Client: The site that interests me has a phenylalanine on a helix, with histidines and charged residues nearby. It belongs to a hemerythrin family protein from Acidobacteriota.

The target sequence is: MAFIKWNPKFGVGVNIIDTQHQELFDRVNALFDAMQAGRGKDEIGQTLAFLARYTGEHFKTEEDLMQKSAYPGYKDHKAVHDDLTRKVLELQGKLDKGSQMLSLPVMHFLRDWLSHHISEEDKKLAAHLNQAGAH

My starting nanobody is: QVQLQESGGGLVQAGGSLRLSCAASGSIRSVLISDWDRQAPGKQRELVATIGQRGSTDYADSVKGRFTISRDNAKNTVYLQMNSLKPEDTAVYYCNALIQTSSGSLNDYWGQGTQVTVSS

A model of the two together, with the target as the first chain:
């Protein structure tokens, strides 16, 4: 069973966002699988780097949609994105220096953050986009 | 403002025990990850133990079976129970935590460290 399992309740009702959320689940699962398999520091680092890049692309997609639709929650939603981005960059730095290992608490944090962000913040954005006629 | 305060360090004979505490105070919504690190003189800082919001834990191999990390959510306090201490455990022990503040921001916070000295 996957570390974080997609199910329909995570769907927010905007196709590009739902597709990207599923890919994010896949990237988190890949990182967890590498940790559980005892992969070396370089492979963990490459897997985390791919998660970080895709996370950035996803956040940019949402932020562009927010600006295009005049989403009133733009600043607060972007601040949440910026916080995770900063944390992921800090994790990359610690893993690159060998000063920290990837751990279960970190993996649970990433899973819980993503699930909560989708359920709370991205559903609000998607409701706004659908109300504004974004198809 | 969030602040971490460590306590419980000191001098102990080999084979003895100590319990470190790290209390978080301030405008906290949740403590997401708490770590204990240590640094001996001339050595690199190393992760000793980590605990997540859901209670999952991980330990450095050098302390497995001897150290136990735990948390008290009501007090926003994390503990490190250190049993069967060895001279090699002598170090400054640092608490750090990933905390979601009441405003929703995610930040890392660090304590100033507490000395643990294990005499032979």
């Amino acid at each position: 069973m996957a570390f974080i399992k997609w199910n329909p309740k995570f769907g927010v009702g905007v196709n590009i966002i739902d597709t990207q959320h599923q890919e994010l689940f896949d990237r988190v699962n890949a990182l967890f699988d590498a940790m559980q398999a005892g992969r070396g520091k370089d492979e963990i680092g490459q897997t985390l780097a791919f998660l970080a890049r895709y996370t950035g692309e996803h956040f940019k997609t949402e932020e562009d949609l927010m600006q295009k639709s005049a989403y009133p929650g733009y600043k607060d939603h972007k601040a949440v994105h910026d916080d995770l981005t900063r944390k992921v960059l800090e994790l990359q730095g610690k893993l690159d220096k060998g000063s920290q290992m990837l751990s279960l608490p970190v993996m649970h944090f990433l899973r819980d953050w993503l699930s909560h962000h989708i359920s709370e913040e991205d559903k609000k954005l998607a409701a706004h986009l659908n109300q504004a006629g974004a198809h | 403002q969030v602040q971490l305060q460590e306590s419980g360090g000191g001098l102990v004979q080999a084979g003895g025990s100590l319990r470190l505490s790290c209390a978080a105070s301030g405008s906290i919504r949740s403590v997401l990850i708490s770590d204990w690190d240590r640094q001996a003189p001339g050595k690199q800082r190393e992760l000793v133990a980590t605990i997540g919001q859901r209670g999952s834990t991980d330990y450095a191999d050098s302390v497995k079976g001897r150290f136990t990390i735990s948390r008290d959510n009501a007090k926003n306090t994390v503990y490190l129970q250190m049993n069967s201490l060895k001279p090699e455990d002598t170090a400054v022990y640092y608490c750090n935590a990933l905390i979601q503040t009441s405003s929703g921001s995610l930040n890392d916070y660090w304590g100033q460290g507490t000395q643990v000295t294990v005499s032979s």

Consultant: All structures and binding effects here are computed, not measured. Numbering runs sequentially along each chain, with no antibody scheme. Replacements are always in the nanobody, and each step is compared with the running best.

Client: The first step is L32F, in CDR1. What happens?

Consultant: Predicted affinity increases. Both side chains rest against the target's F109, but a broad aromatic ring probably fits it better. The gain comes despite losing the nanobody's L47 contact with target M101 and its D58 hydrogen bond to the target's L104 backbone. F32 is kept.

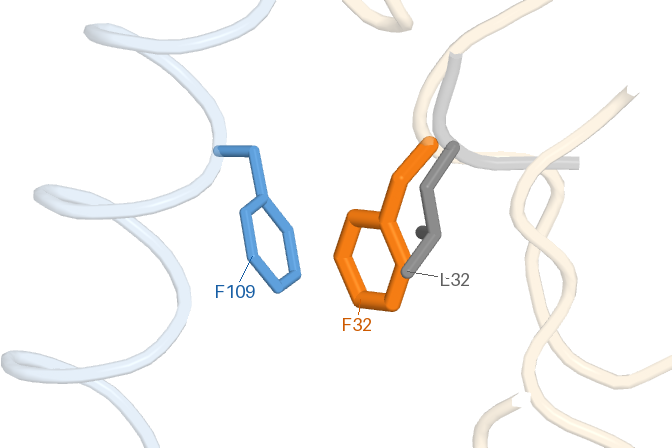
L32F beside target F109, with the old side chain gray, the new one orange and target residues blue. These views use one predicted model apiece and draw its polar contacts as dashes; the text follows the consensus of the predictions, so the two can differ.

Client: And F32M at the same position?

Consultant: That decreases predicted affinity. Methionine still meets target F109, and the nanobody's D58 hydrogen bond returns, but a flexible chain seems a poor substitute for the ring. F32 stays.

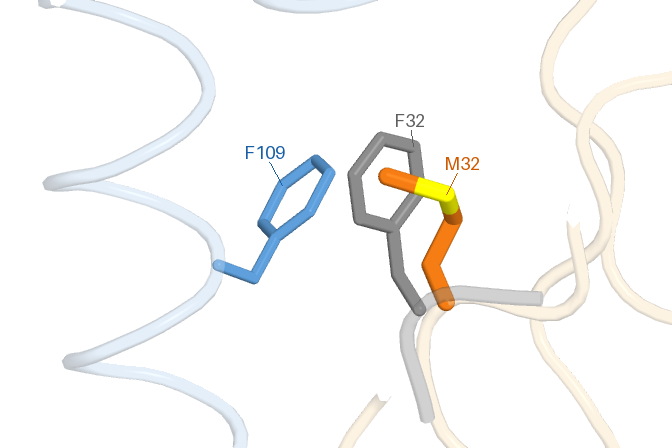
F32M next to target F109.

Client: What about S56A in CDR2?

Consultant: There is an increase in predicted affinity. Serine touches target L104 and hydrogen-bonds to H108. Alanine gives up that bond but nestles against both L104 and P105, suggesting that a small nonpolar group suits this spot. It joins the running best.

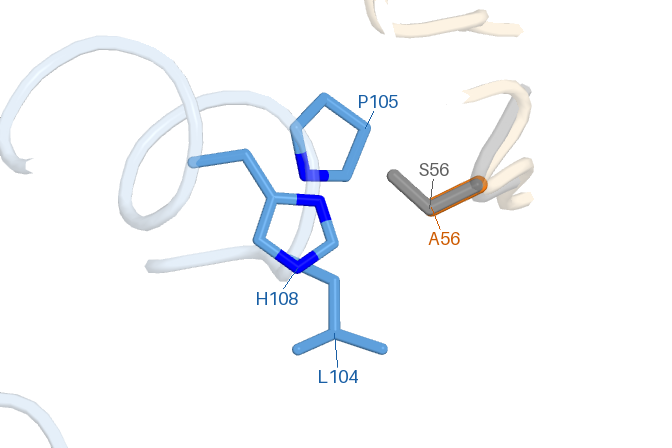
S56A with target L104, P105 and H108.

Client: How does G104R in CDR3 fare?

Consultant: Predicted affinity decreases sharply. Glycine grazes target D83, while arginine only brushes E121, forming no salt bridge. The loop may lose flexibility for little return, though the contacts don't explain so large a drop. Glycine stays.

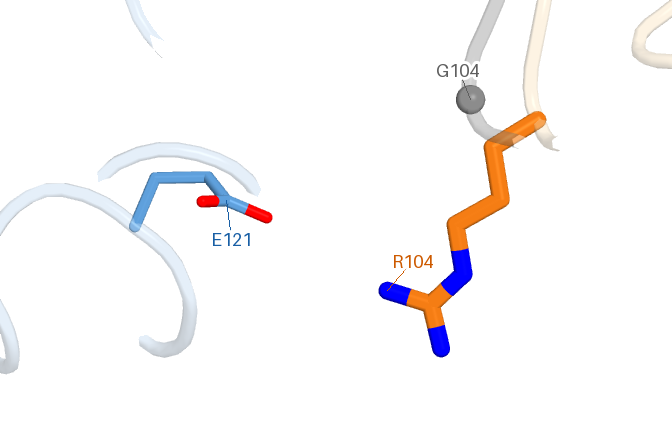
G104R and target E121.

Client: Suppose we combine R54P+A56L+D108Q.

Consultant: A large decrease in predicted affinity follows, and the model cannot place the nanobody reliably. In the running best, R54 forms a salt bridge with target D112, and D108 with target K87. Proline and glutamine can form neither, and leucine adds bulk beside target L104. Any of these could be responsible, and none is kept.

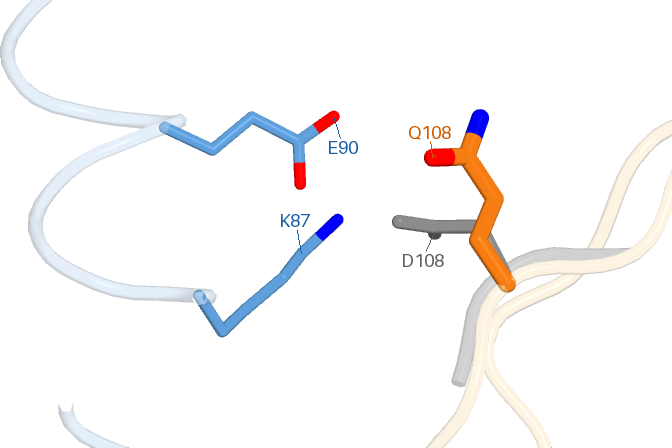
D108Q, with the variant laid onto the earlier design's pose, near target K87 and E90.

Client: What does D108E do alone?

Consultant: It decreases predicted affinity steeply. The longer acid trades the salt bridge with target K87 for one with K94, and remains near the similarly charged E90. Reach and partner apparently matter as well as charge, so aspartate stays.

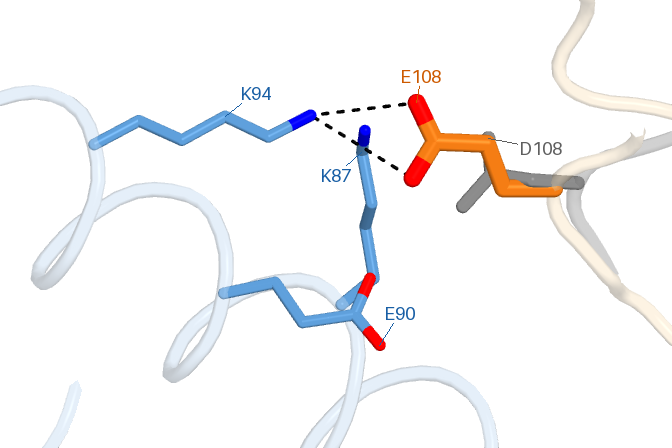
D108E among target K87, E90 and K94.

Client: And L98Q, also in CDR3?

Consultant: Predicted affinity decreases greatly, with no dependable binding arrangement. Leucine lies against target K87 and F109, and a polar amide is probably ill suited to that ring and the lysine's hydrocarbon stem. L98 remains.

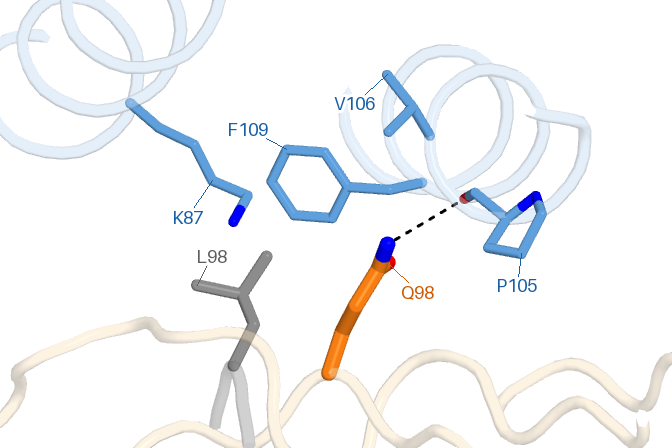
L98Q with target K87, P105, V106 and F109.

Client: Next is G52S+S105R.

Consultant: With this pair, predicted affinity increases. Glycine hardly reaches target P105, whereas S52 sits against P105 and H108 and hydrogen-bonds to the histidine. In CDR3, the old serine skims target D83, while R105 lies along A79 and D83 and forms a salt bridge with the acid. The nanobody's F32 also gains target D112 and W113, and its R29 meets H116. Both replacements carry forward, though their contributions cannot be separated.

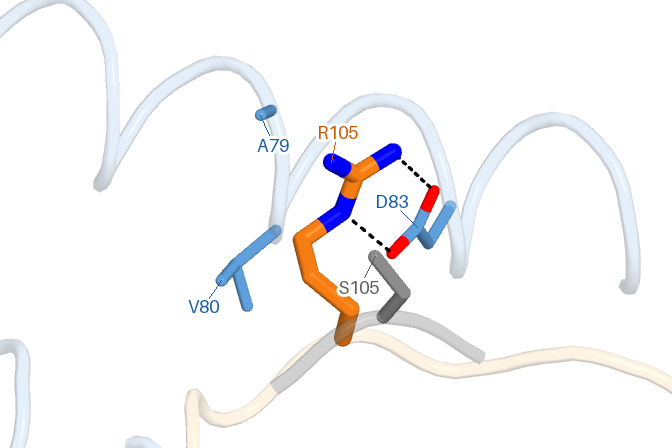
S105R beside target A79, V80 and D83.

Client: What comes of F32R+I51L?

Consultant: The result is a steep decrease in predicted affinity. R32 retains target F109 but loses D112 and W113, and the nanobody's Q53 loses a hydrogen bond to D112. Either residue at position 51 only grazes target P105. Putting a charge in the aromatic patch is the likelier cause, but it isn't isolated. Neither is kept.

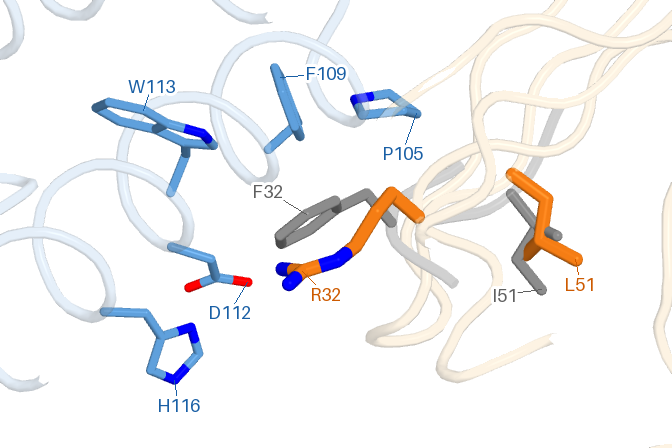
F32R+I51L with target P105, F109, D112, W113 and H116.

Client: How about I33L+D58E?

Consultant: Predicted affinity is essentially unchanged. L33 keeps isoleucine's contacts with target P105 and F109 but loses V106, while E58 reaches target S103 more fully than aspartate does. The nanobody's R29 trades target H116 for a salt bridge with E121. Gains and losses may cancel, and the running best stands.

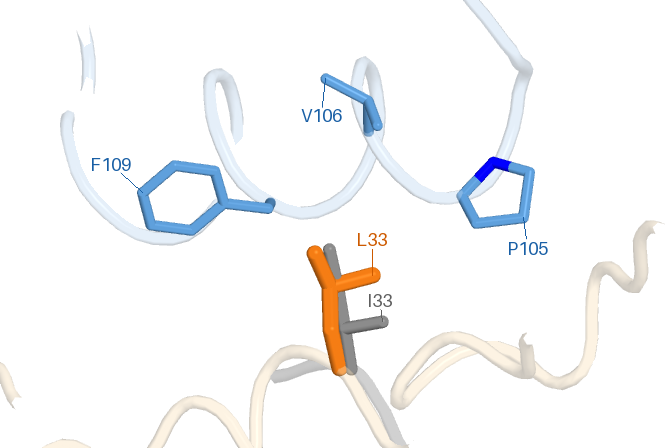
I33L against target P105, V106 and F109.

Client: Then S30I+Q100L+G104R?

Consultant: Together they increase predicted affinity. S30 has no stable contact, and Q100 only skims target W113 and H116. Now I30 and L100 both press against H116, plausibly covering its ring with nonpolar surface. R104, replacing a glycine that grazes target V80, forms the salt bridge with E121 that it lacked earlier. Its value may therefore depend on its neighbours, although no single replacement can take the credit. All three are kept.

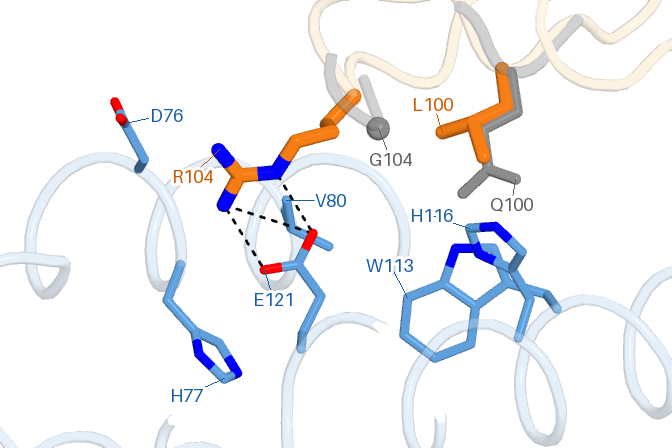
G104R and Q100L with target D76, H77, V80, W113, H116 and E121.

Client: What is the outcome for I51M+L98Y?

Consultant: Predicted affinity decreases markedly. Position 51 still has only a glancing contact with target P105. Tyrosine keeps leucine's contact with target K87 but loses F109. Alongside L98Q, this suggests that the position favors a compact nonpolar side chain, though I51M may contribute. Both are dropped.

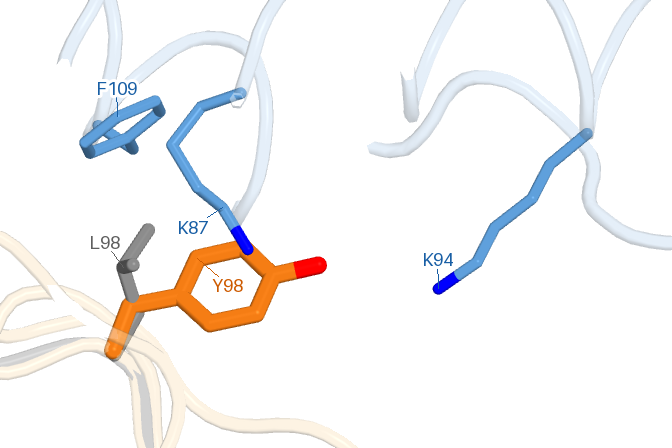
L98Y near target K87, K94 and F109.

Client: And R54K+A56I+R105N?

Consultant: They bring a large decrease in predicted affinity. K54 preserves the salt bridge with target D112 but loses arginine's contact with H108. I56 reaches H108 as well as target L104, and the nanobody's S52 loses its hold on that histidine, perhaps through crowding. N105 cannot maintain the salt bridge with target D83. The blame cannot be divided, and the running best is unchanged.

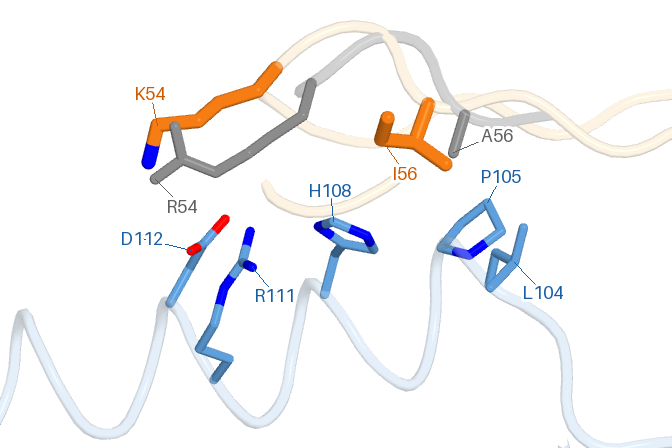
A56I and R54K with target L104, P105, H108, R111 and D112.

Client: What if we restore two starting residues, with F32L+R104G?

Consultant: Predicted affinity decreases. Leucine touches target F109 but misses D112 and W113, and glycine gives up the salt bridge with E121. The nanobody's N107 also loses its hydrogen bond to target R86. This agrees with the first step but does not establish what R104 contributes alone. F32 and R104 stay.

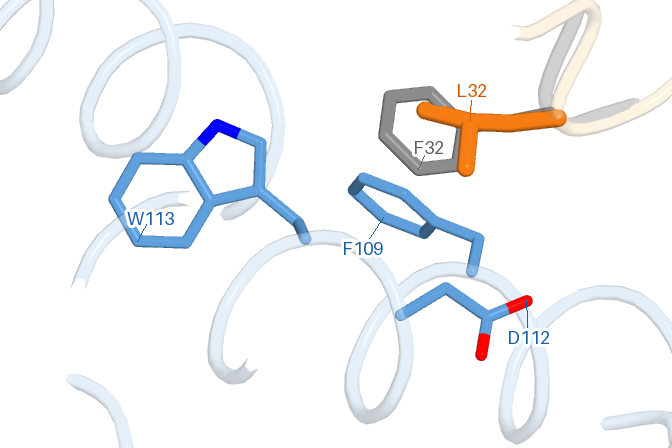
F32L beside target F109, D112 and W113.

Client: What about R54H+D58P?

Consultant: These decrease predicted affinity. Histidine keeps the contact with target H108, avoids arginine's like charge near R111, and hydrogen-bonds to R111 and D112, but the D112 salt bridge is gone. Position 58 shifts from target S103 to P105. Either the lost charge pair or proline's rigidity could explain the drop, and neither replacement is kept.

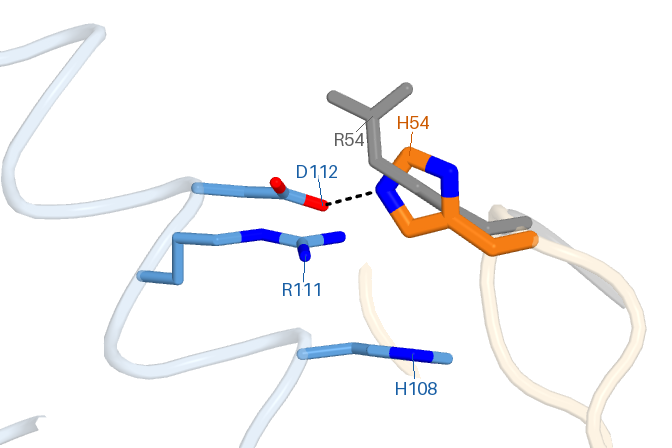
R54H with target H108, R111 and D112.

Client: Which design comes out best overall?

Consultant: The one carrying S30I+L32F+G52S+S56A+Q100L+G104R+S105R. Its predicted affinity is far above that of the starting nanobody, and its interface is modelled with confidence.

Its sequence is: QVQLQESGGGLVQAGGSLRLSCAASGSIRIVFISDWDRQAPGKQRELVATISQRGATDYADSVKGRFTISRDNAKNTVYLQMNSLKPEDTAVYYCNALILTSSRRLNDYWGQGTQVTVSS

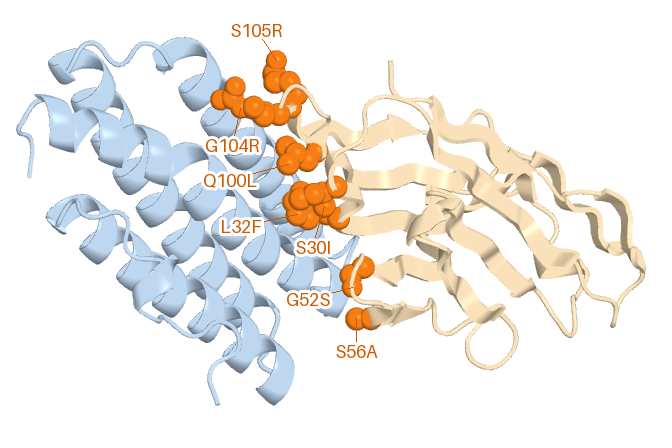
The whole final complex, with the target pale blue, the nanobody pale orange and side chains that differ from the start as orange spheres.

Client: So what does this target want from a binder?

Consultant: The predictions favor nonpolar cover for target F109, supplied by the nanobody's aromatic F32 and aliphatic I33, L98 and L106. Nonpolar residues at nanobody positions 30 and 100 extend that cover to target H116. Small side chains at 52 and 56 suit the surface around target L104, P105 and H108.

Around this core, they favor charges with the reach to pair up: nanobody R54 with target D112, R105 with D83, D108 with K87 and, less certainly, R104 with E121.

They disfavor glutamine at 98, a longer acid at 108, and leucine or methionine in place of F32. Arginine at 32, tyrosine at 98, bulk at 56 and removing the charge at 54 or 105 also look unfavorable, though that evidence comes only from combined replacements.